Substitutions in a minibinder against a bacterial redoxin domain-containing protein

The target was a bacterial redoxin domain-containing protein, or possibly one domain of it: MKERLAAGMQAPDFRFDSPWEQSLDFHKAIDGTGAVLYFLRYMGCPICQYKISEIMRDWDKLRASGKKVFIVLQSEPAIVKEHIGSEEISFAIICDPREEAFRLYGVAPGNILHYIAPSVIIKAVKAARKGFSHGKKEGKEMQRPAVFIIDGKKKITYAYYGKNIGDLPENEEILKRLKLK

Starting minibinder: LHVDLDDPEVPADLIENISRHVRRLVRLLDSGKATAAKAAAIYRDFLRATAPILVRHDEKRRRRQQ

Here is the predicted structure of the unmutated complex.
């Protein structure tokens, strides 16, 4: 397992597939712009679907930073495409079913206590009230999330490793860290 | 107690257990009668139902490893 990354470190490069295009290069994709790079779990996870809906809600604010937004999922491209359908999305999706990017960034699964924590159940209730339900399991159920902010020269400026499957900073905290204006 | 977190059967049973108790919590909230005590009771029921799932799958894991 790769060690955790921190602010000041070089963001690892990797090749990835999106739902629509194959064999993309991450560093090439973020050159000059940088990124907000979210590691979630897999597309069938209702907590992941809820976080994606929050990113869509706040998209205008996120894009104002000039950074590209990437969401890494443990799902195959076809499964993600099925969930998206014909909807237009503004952020990028990285399909990483073999967990290669997860390993490179040190984003590891947790344990059962992290899975059944009250905060995880609260997030599951929020997702259910938004109409998200659990779909096909496509990755590690105990997979914890993470988020990285990366500058245009591929340096990590912020790293957060979730303590459980529902633990990511609220969008407001990410926007605060992105505030260049 | 040892549970193989990569075993696909463990996640399926846990997902079902979570879904059941999440629906109970949603119904409680929608009733307009939610209290911290009632929500805590549902969470305790969830934890109580979780334990046998973990024990059952730990036993299956040990048998597969023989």
């Amino acid at each position: 397992m790769k060690e955790r990354l921190a602010a000041g470190m070089q963001a690892p490069d990797f090749r990835f597939d999106s739902p629509w295009e194959q064999s993309l290069d991450f560093h090439k994709a973020i050159d000059g712009t940088g990124a907000v790079l979210y590691f979630l779990r897999y597309m069938g996870c209702p907590i992941c679907q809820y976080k994606i809906s929050e990113i869509m809600r706040d998209w205008d604010k996120l894009r104002a930073s000039g950074k590209k937004v990437f969401i890494v999922l443990q799902s195959e491209p076809a499964i993600v495409k099925e969930h998206i359908g014909s909807e237009e999305i503004s952020f990028a999706i990285i399909c990483d079913p073999r967990e290669e990017a997860f390993r490179l960034y040190g984003v590891a699964p947790g344990n059962i206590l992290h899975y059944i924590a009250p905060s995880v159940i609260i997030k599951a209730v929020k997702a259910a009230r938004k109409g998200f339900s659990h779909g096909k399991k496509e990755g590690k159920e105990m997979q914890r999330p993470a988020v990285f902010i990366i500058d245009g020269k591929k340096k990590i400026t912020y790293a957060y490793y979730g303590k459980n499957i529902g633990d990511l900073p609220e969008n407001e905290e990410i926007l605060k860290r992105l505030k260049l204006k | 107690l040892h549970v193989d977190l990569d075993d696909p059967e463990v996640p399926a049973d846990l997902i079902e257990n979570i879904s059941r108790h999440v629906r109970r919590l949603v119904r409680l909230l929608d009733s307009g009668k939610a209290t911290a005590a009632k929500a805590a009771a549902i969470y305790r029921d969830f934890l109580r139902a979780t334990a046998p799932i973990l024990v059952r799958h730990d036993e299956k894991r040990r048998r597969r490893q023989q």

All structures here, and all verdicts on whether a substitution strengthened binding, weakened it or left it alone, came from computation rather than measurement.

1. L29V, in helix 1 of the binder, was predicted to be harmful relative to the starting design, which remained the baseline. Valine is shorter than leucine and less comfortable in a helix, and either property may have mattered. Neither version could be placed reliably on the target, so there were no contacts to compare.

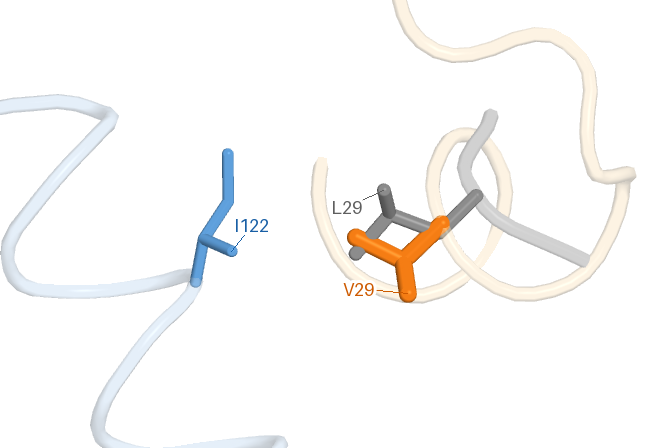
L29V near target Ile122, with the old binder overlaid on the new pose, the old side chain in gray, the new one in orange and the target residue in blue. Only one of the repeated predictions is pictured each time, with dashes for its possible hydrogen bonds; only those that persist from model to model count as bonds in the text.

2. With L47M, in helix 2, the modelled interaction got weaker, and Leu47 was kept. Methionine is also hydrophobic, but unbranched and more flexible. The binding mode was uncertain before and after, which left the cause open.

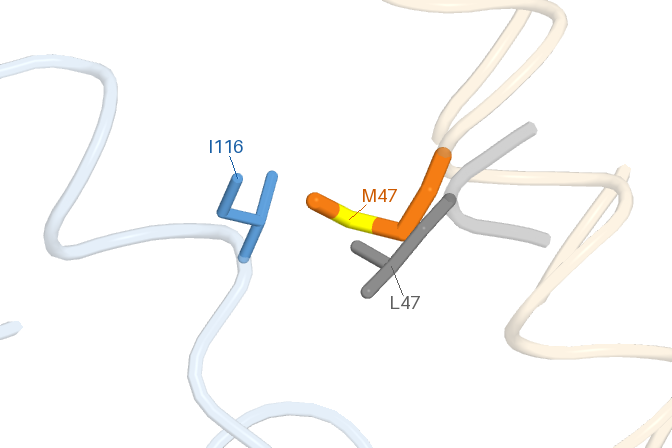
L47M with target Ile116.

3. Y43P, also in helix 2, was predicted to destabilize the complex and was dropped. Again neither design had a dependable pose. Proline removes the aromatic ring and lacks the backbone NH used in helical hydrogen bonds, so both the missing side chain and a distorted helix were plausible causes.

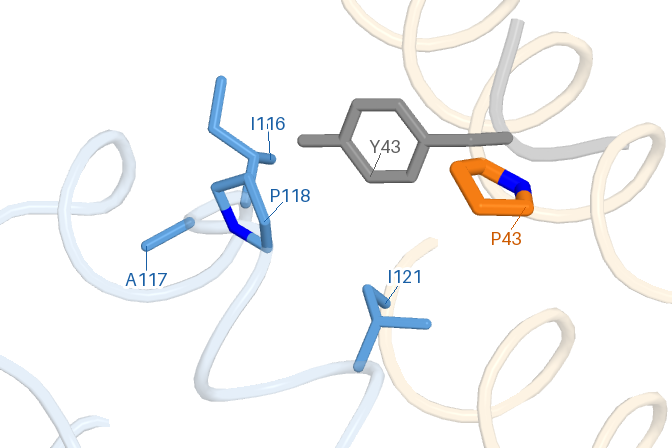
Y43P alongside target Ile116, Ala117, Pro118 and Ile121.

4. The helix 2 substitution K38R was predicted to be harmless but no real help, so the baseline stayed as it was. The swap preserved a long, positively charged side chain, and the binder's placement remained unresolved.

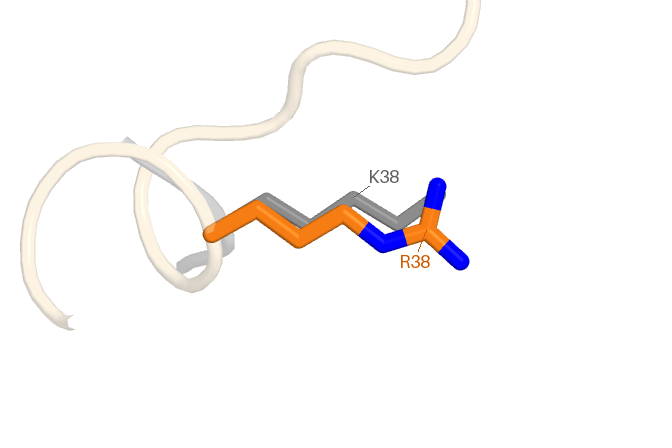
K38R, with no target residue near enough to draw.

5. A12G, in helix 1, was predicted to stabilize the complex and became the new baseline. The binder now had a credible pose, although Gly12 itself made no consistent contact with the target. Glycine may have let the start of the helix adjust its shape, but no direct interaction accounted for the gain.

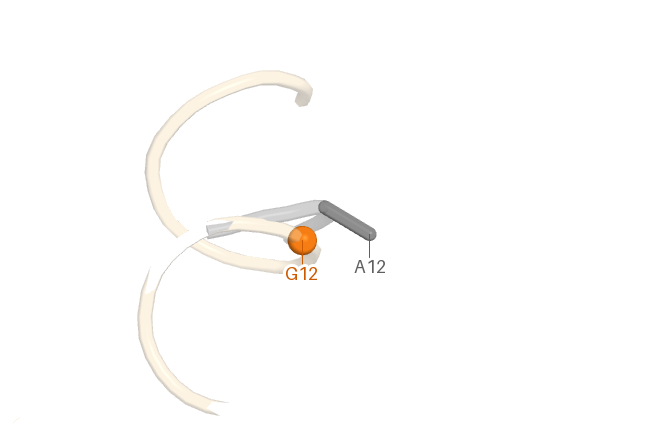
A12G, with no target residue in drawing range.

6. L29V was tried again, now with Gly12 present, and the modelled interaction got weaker. In the baseline, binder Leu29 rested against target Arg129, whereas the valine variant could not be positioned with confidence. Arginine offers a stretch of nonpolar carbons below its charged tip, which leucine probably reached better than valine. Leu29 stayed.

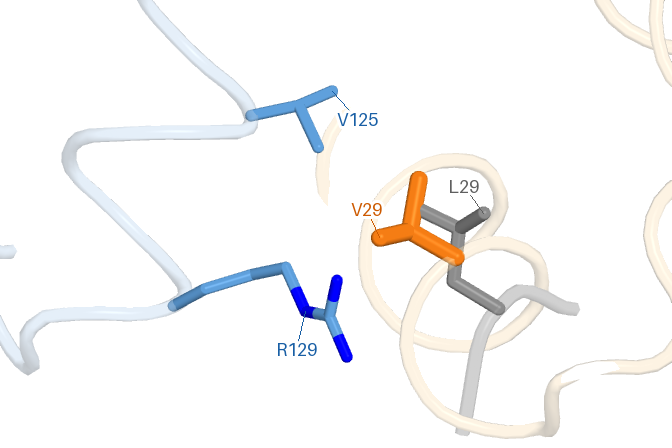
L29V with target Val125 and Arg129, the variant overlaid on the earlier design's pose.

7. F46Y, in helix 2, was predicted to be harmful and was not carried forward. Binder Phe46 had packed against target Ile116 and Ile121, and with tyrosine the pose became unreliable. The only addition was a hydroxyl, which suggests that this hydrophobic patch offered it too little room or no hydrogen-bonding partner.

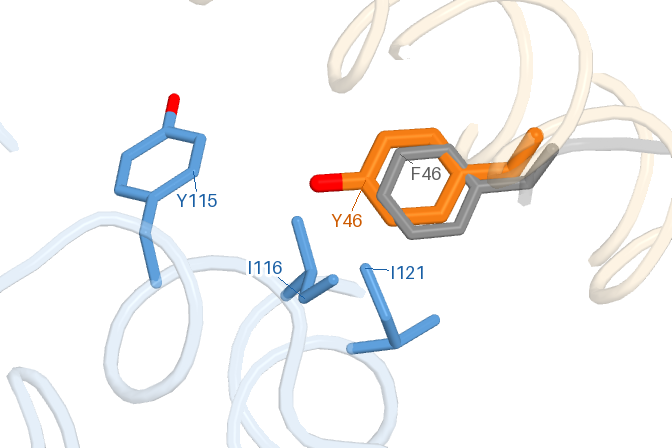
F46Y beside target Tyr115, Ile116 and Ile121.

8. At the same position, F46I was predicted to destabilize the complex severely, so Phe46 remained. The ring's packing on target Ile116 and Ile121 gave way to an uncertain binding mode. Hydrophobicity alone was apparently not enough: a smaller, beta-branched side chain probably could not cover the same surface. That fits the milder loss with tyrosine, which at least kept the ring.

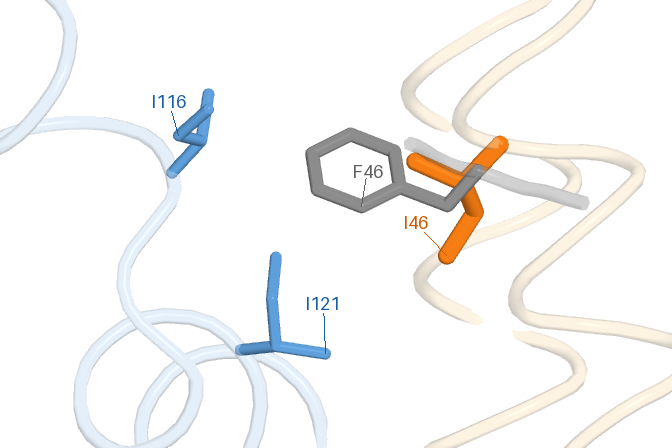
F46I with target Ile116 and Ile121, the variant superimposed on the earlier design's pose.

9. Y43L made the modelled interaction much weaker and was discarded. From helix 2, binder Tyr43 had hydrogen-bonded to the backbone of target Ile116 while lying against target Pro118 and Ile121. The leucine variant had no trustworthy placement. Leucine, like the proline in step 3, supplies neither a ring nor a hydroxyl, so tyrosine's value may lie in both, though these steps did not separate them.

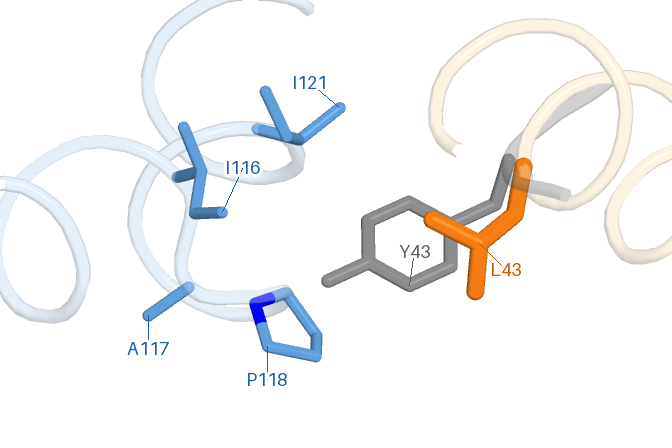
Y43L overlaid on the earlier design's pose, with target Ile116, Ala117, Pro118 and Ile121.

10. A51L, in helix 2, was predicted to be very helpful and joined Gly12 in the baseline. Neither alanine nor leucine touched the target consistently, but over in helix 1 the backbone of binder Leu14 gained a hydrogen bond to target Tyr115. The effect was presumably indirect. A larger hydrophobic side chain may have improved the binder's own packing and so changed how helix 1 met the target.

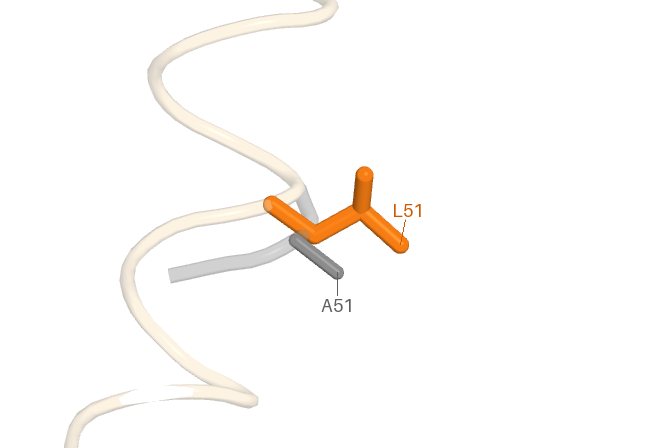
A51L, with no target residue close enough to appear.

11. H2D, in the binder's N-terminal loop, was predicted to be very harmful, and His2 was retained. The histidine had no persistent target contact, yet with aspartate the binder no longer docked convincingly. The added negative charge could have played a part, but the contacts did not explain the result.

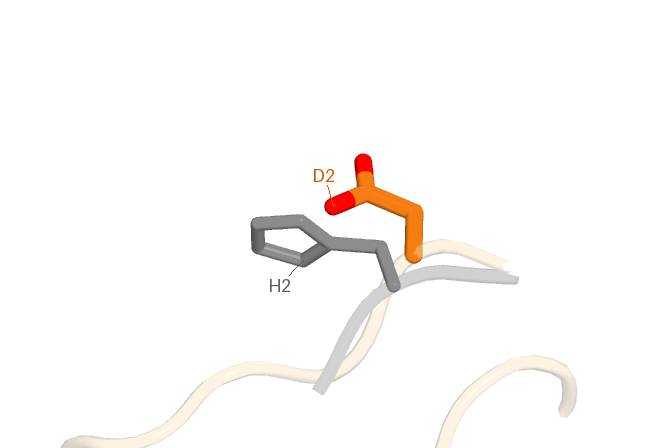
H2D, with no target residue near enough to show.

12. The modelled interaction got stronger with I18V, in helix 1, which was added to the baseline. Binder Ile18 had touched target Tyr115 and Ile121, while Val18 touched only Tyr115. Removing a carbon may have eased a tight fit while preserving hydrophobic packing on the tyrosine. Losing a contact need not make a design worse.

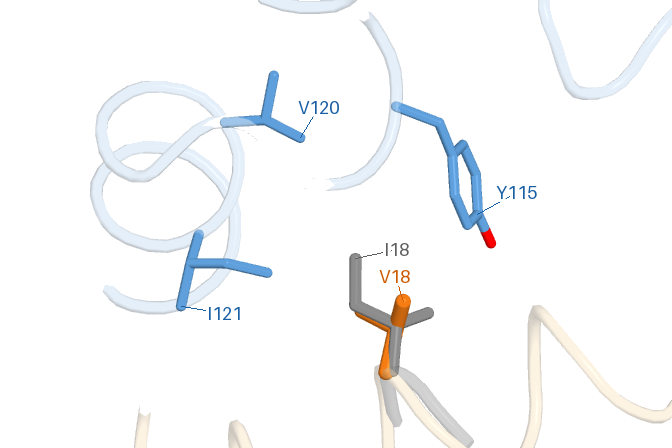
I18V near target Tyr115, Val120 and Ile121.

13. I15L, also in helix 1, was predicted to destabilize the complex and was set aside. Binder Ile15 had packed against target His134, Lys137 and Glu141, but leucine kept only His134. The hydrogen bond from the binder's Leu14 backbone to target Tyr115 also disappeared. As the two side chains are isomers, shape was the likely issue, with isoleucine's branching better matched to these target loop residues.

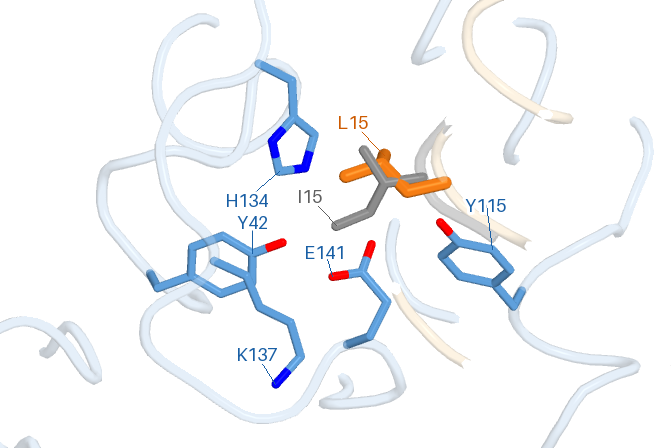
I15L among target Tyr42, Tyr115, His134, Lys137 and Glu141.

14. P11S, early in helix 1, was predicted to be helpful and entered the baseline. Binder Pro11 had leaned on target Lys137, whereas Ser11 sat against target Glu141, and binder Asp6 picked up a contact with target Lys140. A small polar residue with a freer backbone may have settled better against this charged loop. The gain came despite the loss of the hydrogen bond between binder Leu14 and target Tyr115, so that bond appeared dispensable.

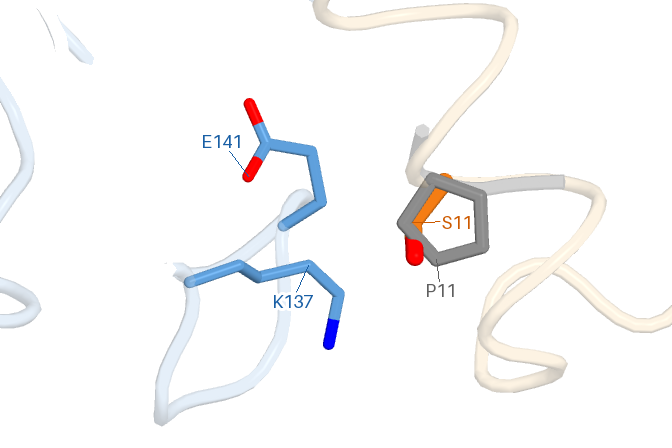
P11S with target Lys137 and Glu141.

15. V18M left the modelled interaction about as strong as before, so the baseline kept Val18. Methionine retained the contact with target Tyr115 and regained the one with target Ile121. Since isoleucine had also reached Ile121 and fared worse than valine, that contact seemed to offer little from this position. Methionine's flexibility may have spared it the crowding suggested for isoleucine.

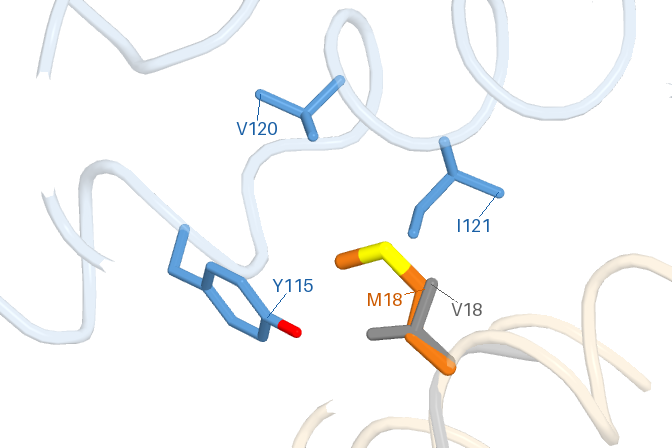
V18M next to target Tyr115, Val120 and Ile121.

The best design overall came from step 14 and carried P11S/A12G/I18V/A51L. It had a confidently modelled interface and was predicted to form a much more stable complex than the starting design.

Final sequence: LHVDLDDPEVSGDLIENVSRHVRRLVRLLDSGKATAAKAAAIYRDFLRATLPILVRHDEKRRRRQQ

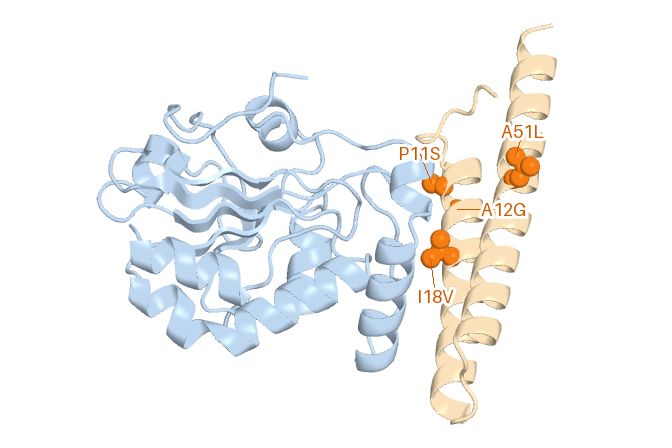
The whole final complex, with the target in pale blue, the binder in pale orange and the P11S/A12G/I18V/A51L side chains as orange spheres.

For this target, the predictions favored a mostly hydrophobic face built from both binder helices. Helix 2 did best with tyrosine at 43, bonded to the backbone of target Ile116 and packed on Pro118 and Ile121, and phenylalanine at 46, against target Ile116 and Ile121. Binder Leu47 also covered Ile116. On helix 1, the preferred side chains were isoleucine at 15 for target His134, Lys137 and Glu141, valine or methionine at 18 for target Tyr115, and leucine at 29 for target Arg129. Serine suited position 11, beside target Glu141, while Gly12 and Leu51 helped without steady target contact.

Other binder positions contributed to the final interface but were never varied. Leu5 met target Met142, Asp6 met Lys140, and Leu14 lay against Ile112 and Tyr115. Binder Val22 packed on target Ala124 and Val125, Leu25 on Val125, and Val26 on Arg129, which also formed a salt bridge with binder Asp30.

The predictions argued most strongly against aliphatic replacements for binder Tyr43 and Phe46, and against aspartate at position 2. They also disfavored proline at 43, tyrosine at 46, leucine at 15, valine at 29 and, on the uncertain starting pose, methionine at 47.